# Fitting a minibinder to a bacterial DUF3795 protein, swap by swap

The surface this binder covers, on a bacterial DUF3795 domain-containing protein, is built around beta strands lined with small and hydrophobic side chains. Loops and short helical stretches border it, adding aromatic rings and a scattering of charges. The binder is a helical miniprotein of 85 residues that lays its fourth helix across the strands.

Target sequence: MCKNCDDIDTAFKNAQENPHKSFMPIYELLLSKIENEQLKIYAGDCKFKDMLKIIDEELHFTVCFYLQCPACGIFYFFGVCIRGAPVYKKLENITKKEIENMIWGKEGTFFKTDYC

Starting binder sequence: MKALRILLKYMLEFGISTRRKAKEIYRRAEKLVKKGLVPEEVFEEALERIDEAKAKAKKPSDYAPDLFVALKKIAEVIDRAEAAQ

Predicted structure:
Amino acid sequence: MCKNCDDIDTAFKNAQENPHKSFMPIYELLLSKIENEQLKIYAGDCKFKDMLKIIDEELHFTVCFYLQCPACGIFYFFGVCIRGAPVYKKLENITKKEIENMIWGKEGTFFKTDYC
Amino acid sequence: MKALRILLKYMLEFGISTRRKAKEIYRRAEKLVKKGLVPEEVFEEALERIDEAKAKAKKPSDYAPDLFVALKKIAEVIDRAEAAQ
């Protein structure tokens, strides 16, 4: 059990059991960790702090991220949408190559506006 | 356009789309396909990836990330094709 991301694992499990509740507590936890370099964005739709604006302005249908713990290397998926339940998923058995194959198809990547 | 309709049904059932948004996506995609600007194979390939993920899944949440990614890919293909007109 990784001391660096055990709180994420616990928070995701709790949020999955209550999918009708706001994603805001999870967003705030993840944002804090990203800003403190305790969690990194492996791939995502935007800068993490911009997610709320994108959702509030309905600029995109969904916003999602593959996040990685820099200490143990495990991946997490965090996704929100305008009207559906958020997705909170610990990706214990996924590789970098598998993630790249999901987002880098023949048509390119869906992460087009957040590269810098 | 059968593959896209199936993909949108998954997204509605999972709650990552609405009936209104799904109809909008379908109409936009159908127009682009008829004009030859988007190949239907894009939707067929996306559906194949979802079916593969679902076959390995123990519960629907196991393939939810694949559905989010599929939606993003579909939206990107439509947006790029419309911008190129």

Nothing here was measured in an experiment: the structures and the effects on binding are all computational predictions. Each trial makes one or two swaps in the template, meaning the best design so far, and is judged against it. Only an improvement replaces the template.

## Trial 1: A64E and V69L

With A64E and V69L together, computed binding goes up. Both sit in the binder's fourth helix. Val69 lay against the target's Tyr66, Met102 and Phe110; the longer leucine keeps the first two and exchanges Phe110 for Phe77 and Thr109. Glu64 only grazes the target's Val87, where alanine had rested.

The whole binder also shifts. Its Gly15 moves a backbone hydrogen bond from target Gly84 to Ala85, its Ile16 meets target Val87, and its Arg49 meets target Trp104. Better hydrophobic packing may explain the gain, but neither swap can be credited alone. Both enter the template.

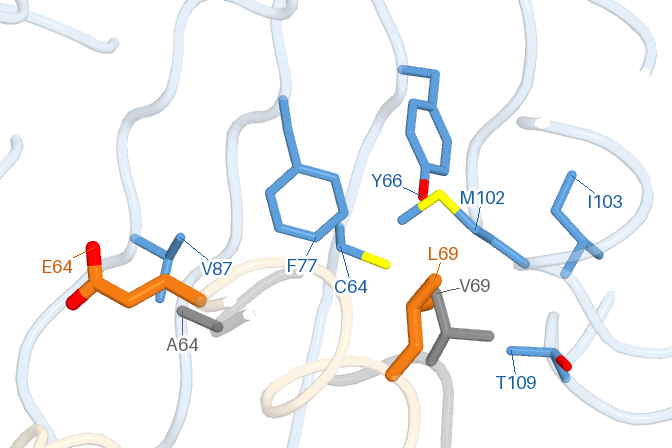
V69L and A64E near target Tyr66, Phe77, Val87 and Met102, with old side chains in gray, new ones in orange and target residues in blue. Only one of the repeated predictions is pictured each time, with dashes for its possible hydrogen bonds; the description keeps to bonds found in a majority of the models.

## Trial 2: A70L

A70L makes the modelled interaction much weaker. The binder's Ala70, in the fourth helix, just brushes the target's Trp104, and with leucine there the binder has no reliable placement. There may be too little room for a larger, branched side chain.

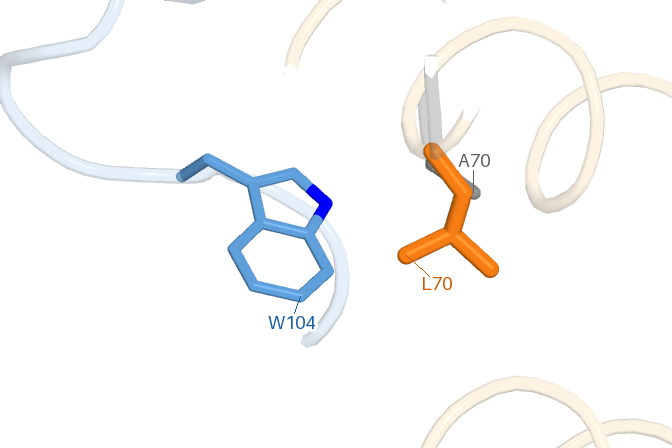
A70L beside the target's Trp104.

## Trial 3: A46L and F68M

Pairing A46L with F68M sends computed binding sharply down. In the template, Ala46 of the third helix rests on the target's Trp104, while Phe68 of the fourth fills a site lined by target Thr62, Cys64, Phe77, Gly79, Val80, Cys81 and Val87. No dependable complex emerges for the variant. Leucine could crowd the tryptophan, or flexible methionine could be a poor substitute for a flat ring.

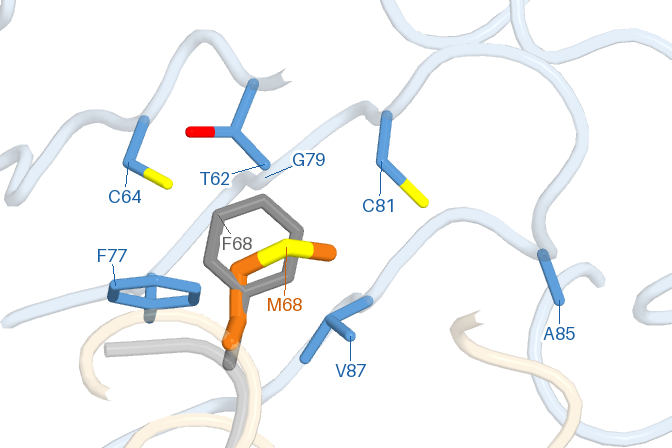
F68M among target Thr62, Cys64, Phe77, Cys81 and Val87.

## Trial 4: I16M and K72Y

The swaps I16M and K72Y weaken the modelled interaction greatly. The binder's Ile16 is a loop residue lying on target Val87. Its Lys72, in the fourth helix, forms a salt bridge with target Asp45 and hydrogen bonds to both the backbone and side chain of target Thr62. Tyrosine lacks the charge that suits this site, a plausible cause, although the variant's position is uncertain and Met16 may contribute.

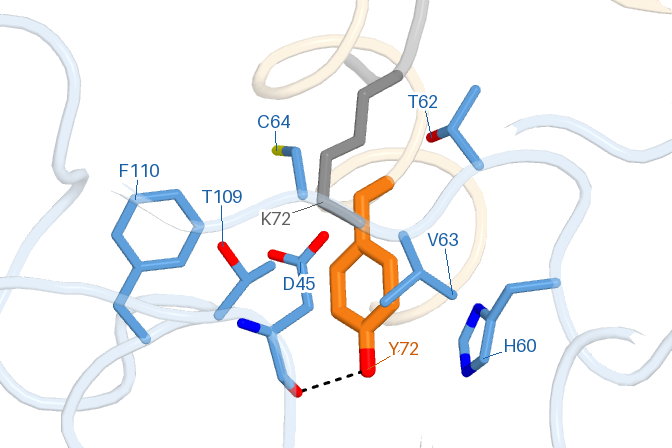
K72Y with target Asp45, Thr62, Cys64 and Thr109.

## Trial 5: D66E and L69V

Computed binding falls steeply when D66E is combined with L69V. The binder's Asp66 had only skimmed target Met102, whereas its Leu69 nestled among target Tyr66, Phe77, Met102 and Thr109. The variant finds no convincing fit. Shortening residue 69 probably costs packing, but the starting binder docked with valine there, so that swap alone may not explain so large a drop.

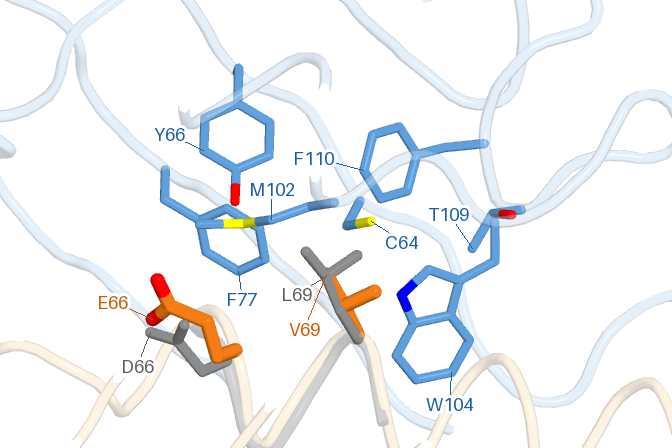
L69V and D66E near target Tyr66, Phe77, Met102 and Thr109.

## Trial 6: P65Q

With P65Q, the modelled interaction gets weaker. Pro65, early in the binder's fourth helix, sat against target Phe77, Val87 and Lys89. Glutamine keeps Phe77, reaches target Leu91 and hydrogen bonds to target Tyr66. Among other changes, the salt bridge from binder Asp62 to target Lys89 disappears. The new hydrogen bond apparently does not repay placing a polar amide in largely hydrophobic surroundings.

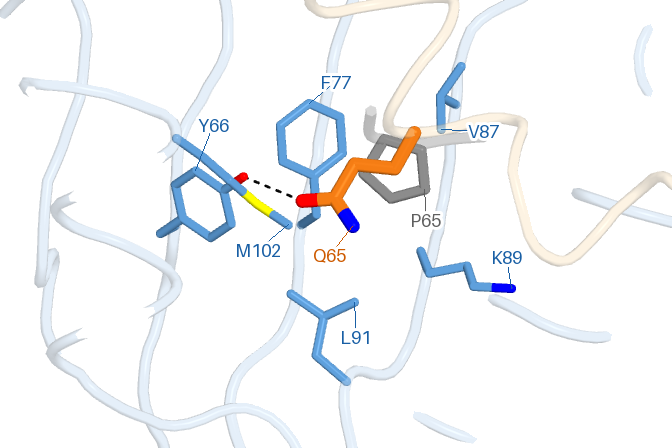
P65Q with target Tyr66, Phe77, Val87, Lys89 and Leu91.

## Trial 7: F68V and K72R

F68V plus K72R brings a large drop in computed binding. The variant cannot be placed with confidence, so only the old contacts offer clues. Valine is probably too short to fill the space that binder Phe68 occupies on the strands. Arginine keeps the charge of binder Lys72, but its broad tip may fit poorly between target Asp45 and Thr62. Either swap could be responsible.

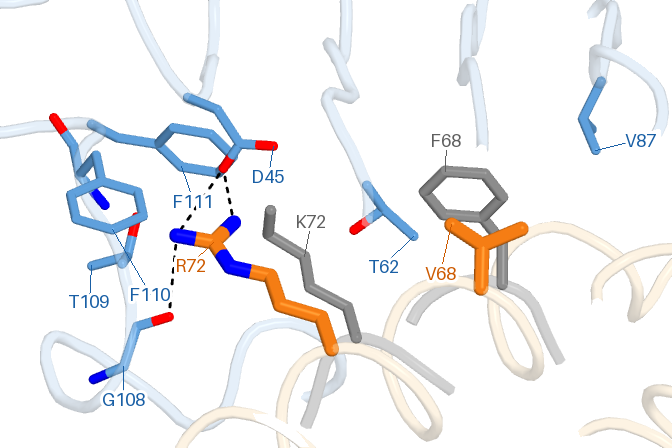
K72R and F68V with target Asp45, Thr62, Val87 and Thr109.

## Trial 8: R49M

Computed binding goes down with R49M. From the binder's third helix, Arg49 hydrogen bonds to the backbone of target Asn101 and leans on target Trp104. Methionine makes no lasting contact with the target. Arginine likely suits this edge because its flat, charged tip can both donate hydrogen bonds and lie against an aromatic ring.

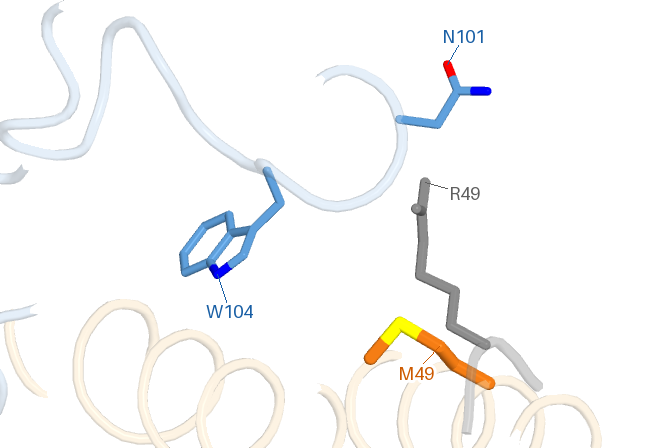
R49M beside target Asn101 and Trp104.

## Trial 9: G15L

G15L leaves computed binding about where it was. The binder's loop gives up its backbone hydrogen bond to target Ala85, and leucine makes only glancing contact with target Cys81, Arg83 and Gly84. Target Val87 loses binder Ile16 but gains binder Glu64. These changes may offset one another, and the template keeps glycine.

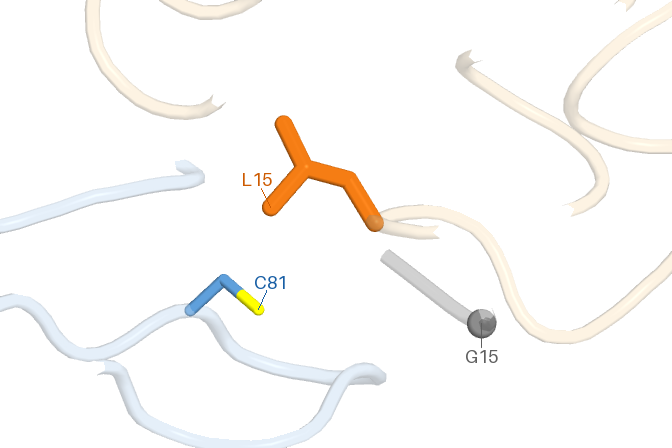
G15L near target Cys81, with the old binder laid onto the new pose.

## Trial 10: K21D

K21D makes the modelled interaction much stronger. Lys21, in the binder's second helix, lay against target Phe61. Aspartate holds that contact and adds a salt bridge to target Arg83, so matching this positive loop residue with a negative charge is the likely benefit. Further packing appears as binder Ile25, Glu45 and Leu69 meet target Phe61, Trp104 and Ile103, respectively. Asp21 joins the template.

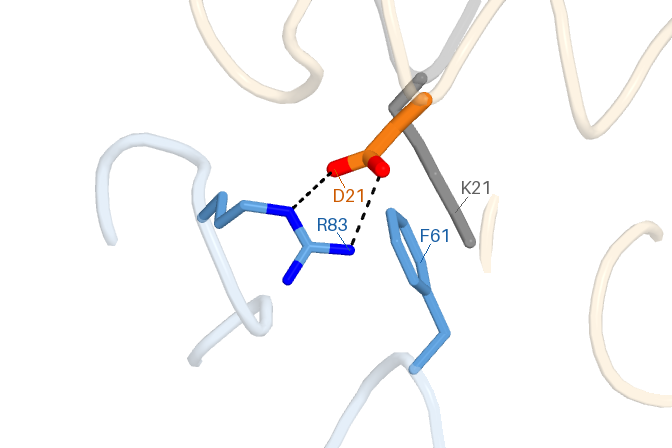
K21D with target Phe61 and Arg83.

## Trial 11: F68Q

After the single swap F68Q, computed binding plunges. The binder's Phe68 spanned the target's strands, from Thr62 and Cys64 across to Phe77 and Val87, and glutamine yields no trustworthy complex. This time the loss belongs to position 68 alone. A smaller, polar side chain presumably cannot replace a ring buried on so hydrophobic a surface.

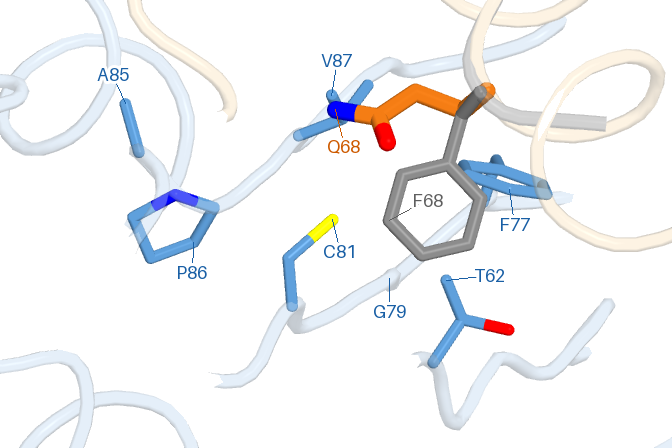
F68Q laid onto the earlier design's pose, near target Thr62, Phe77, Cys81 and Val87.

## Trial 12: T18E and F68V

The modelled interaction is far weaker with T18E and F68V. The binder's loop residue Thr18 touched target Arg83, which a glutamate could in principle attract, but there is no reliable structure to show whether it does. Losing the ring of binder Phe68 is the likelier cause, given the previous trial, though the effects are not separated.

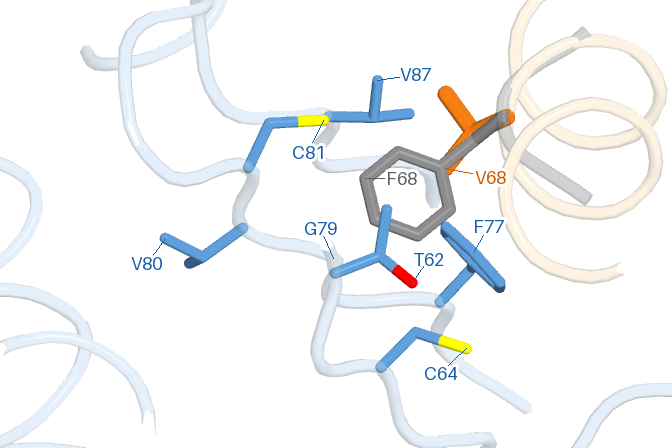
F68V laid onto the earlier design's pose, among target Thr62, Cys64, Phe77 and Val87.

## Trial 13: R49L and D62E

Combining R49L and D62E lowers computed binding substantially. The binder's Leu49 still lies on target Trp104 but cannot make arginine's hydrogen bond to the target's Asn101 backbone. In the fourth helix, Glu62 keeps aspartate's charge yet loses the salt bridge to target Lys89, hardly touching it. Some packing on target Val87, Ile103 and Trp104 also goes. The two polar losses may well add up.

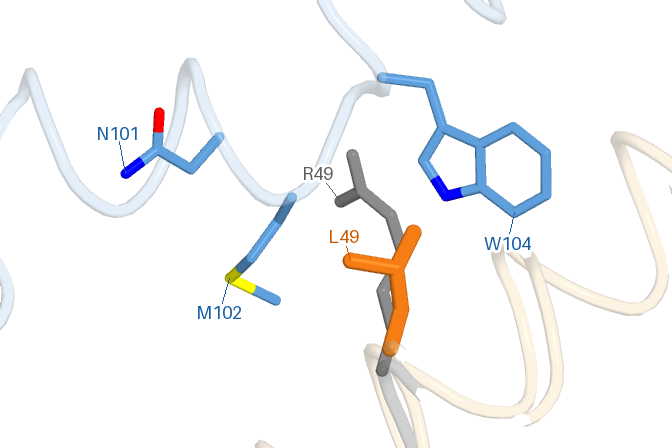
R49L near target Asn101, Met102 and Trp104.

## Trial 14: P65S

P65S weakens the modelled interaction. Of proline's target partners, Phe77, Val87 and Lys89, serine retains only Phe77. The backbone of binder Ser61 gains a hydrogen bond to Lys89, but the third helix loses its bond to target Asn101 and some contact with target Trp104. As with glutamine, a polar residue seems ill suited to this spot.

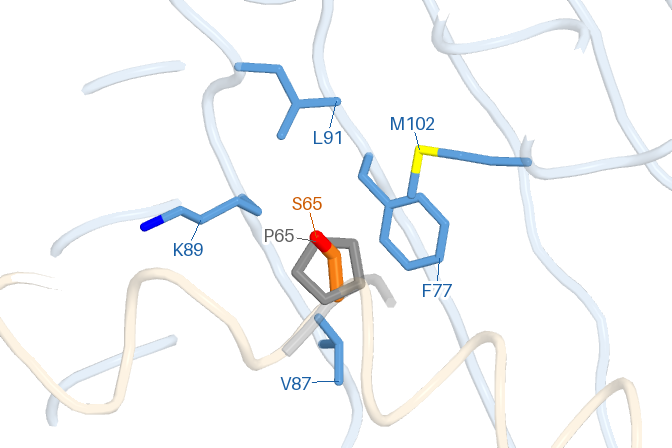
P65S with target Phe77, Val87 and Lys89.

## Trial 15: I16L

Computed binding goes up with I16L. The binder's Ile16 rested on target Val87, whereas leucine lightly touches target Phe61, Cys81, Gly84, Ala85 and Val87. Binder Ala75 gains contact with Phe61, and binder Leu69 parts from target Ile103. These small changes do not clearly explain the gain. Leu16 is carried into the template.

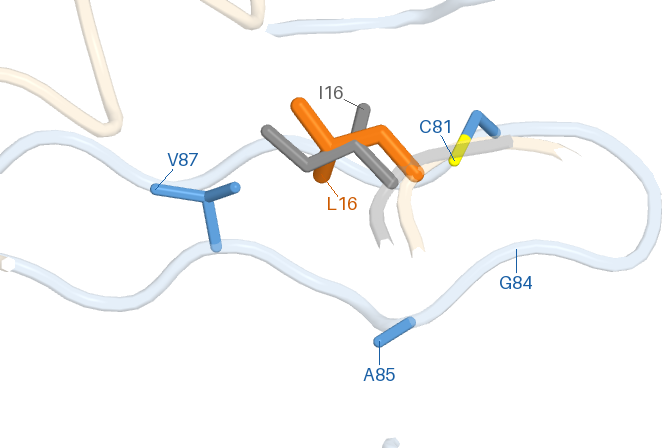
I16L near target Cys81, Gly84, Ala85 and Val87.

## Trial 16: K72F

With K72F, the modelled interaction becomes far weaker, and no credible bound arrangement remains. Phenylalanine can supply neither the salt bridge from binder Lys72 to target Asp45 nor its hydrogen bonds to target Thr62. Because this swap comes alone, it supports the idea that the site needs lysine's charged tip more than aromatic bulk.

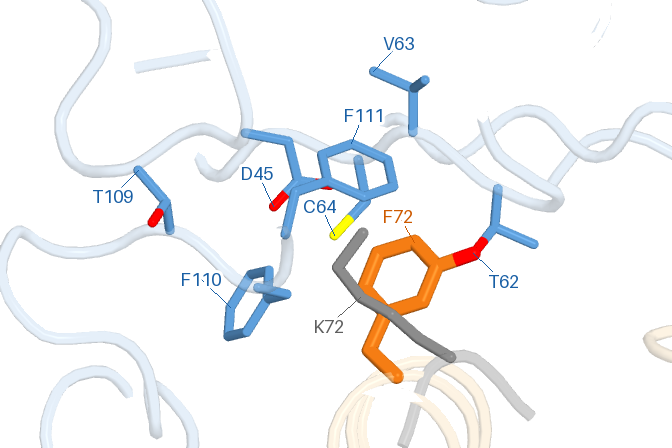
K72F with target Asp45, Thr62, Cys64 and Thr109.

## Trial 17: D21V and F68Y

D21V and F68Y together take computed binding a long way down. The binder's Val21 touches target Arg83 without a salt bridge, and both it and binder Ile25 lose target Phe61. Binder Tyr68 keeps most of the ring's packing and hydrogen bonds to the backbones of target Val63 and Val80. The missing charge is a natural suspect, but burying a hydroxyl may also carry a cost.

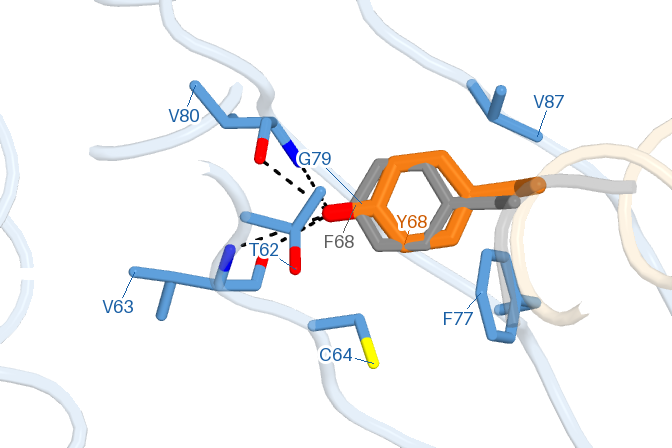
F68Y among target Thr62, Val63, Phe77 and Val80.

## Trial 18: A75M

A75M has no appreciable effect on the modelled interaction. At this position in the binder's fourth helix, alanine and methionine both contact target Phe61, and the extra length finds no new partner. The template keeps alanine.

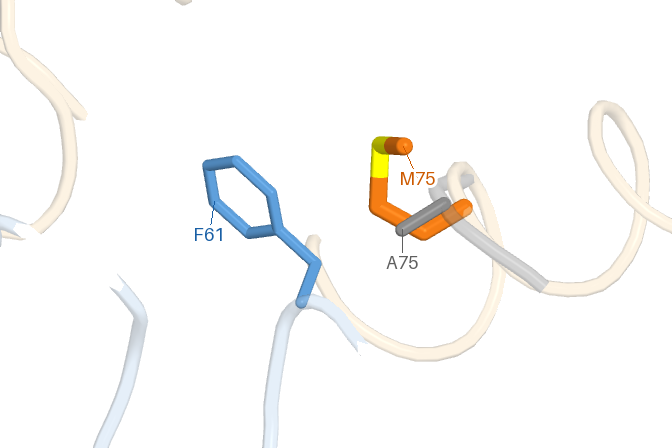
A75M beside target Phe61.

## Trial 19: P65M

Computed binding holds roughly steady with P65M. The binder's Met65 keeps target Phe77 and Lys89 and trades Val87 for Tyr66, Leu91 and Met102. Target Lys89 loses its salt bridge with binder Asp62, but also the nearby like charge of binder Lys59. Glutamine caused the same changes around Lys89 and fared worse, suggesting that hydrophobic character is what counts here. Proline stays.

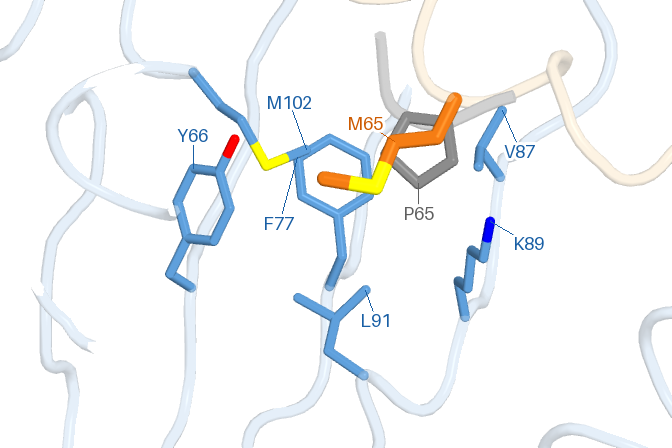
P65M with target Tyr66, Phe77, Lys89, Leu91 and Met102.

## The best design

The top-ranked variant is the template from trial 15, carrying I16L, K21D, A64E and V69L. Its computed binding is far stronger than the starting binder's, and its interface is predicted with confidence.

Final binder sequence: MKALRILLKYMLEFGLSTRRDAKEIYRRAEKLVKKGLVPEEVFEEALERIDEAKAKAKKPSDYEPDLFLALKKIAEVIDRAEAAQ

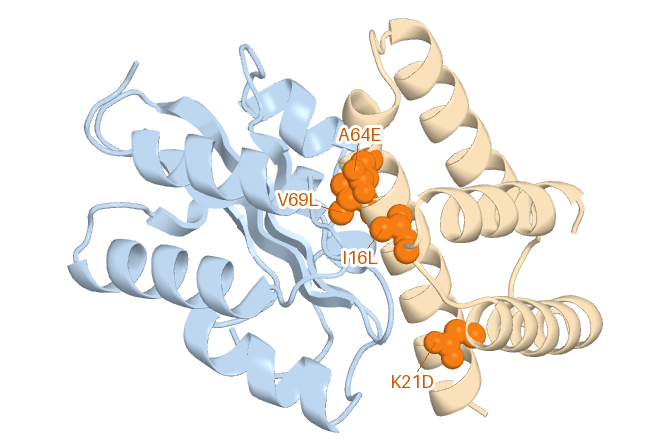
The whole final complex, with the target in pale blue, the binder in pale orange and side chains that differ from the start as orange spheres.

## What this target wants from a binder

The predictions favor two anchors on the binder's fourth helix: a phenylalanine at 68 to cover the target's hydrophobic strands, and a lysine at 72 to engage target Asp45 and Thr62. Beside them, they favor nonpolar packing, with proline or methionine at 65 and leucine at 69, though leucine's gain came jointly with Glu64.

Around the rim, the preferred binder has aspartate at 21 facing target Arg83, arginine at 49 reaching target Asn101 and Trp104, and leucine at 16 in the loop. Binder positions 15 and 75 each accept a larger hydrophobic residue without predicted benefit.

The predictions argue against glutamine at binder position 68, an aromatic ring at 72, polar side chains at 65, hydrophobic replacements at 49 and extra bulk at 70. Even conservative swaps at the anchors deserve caution, since each was tried only in a pair and every such pair sharply lowered computed binding.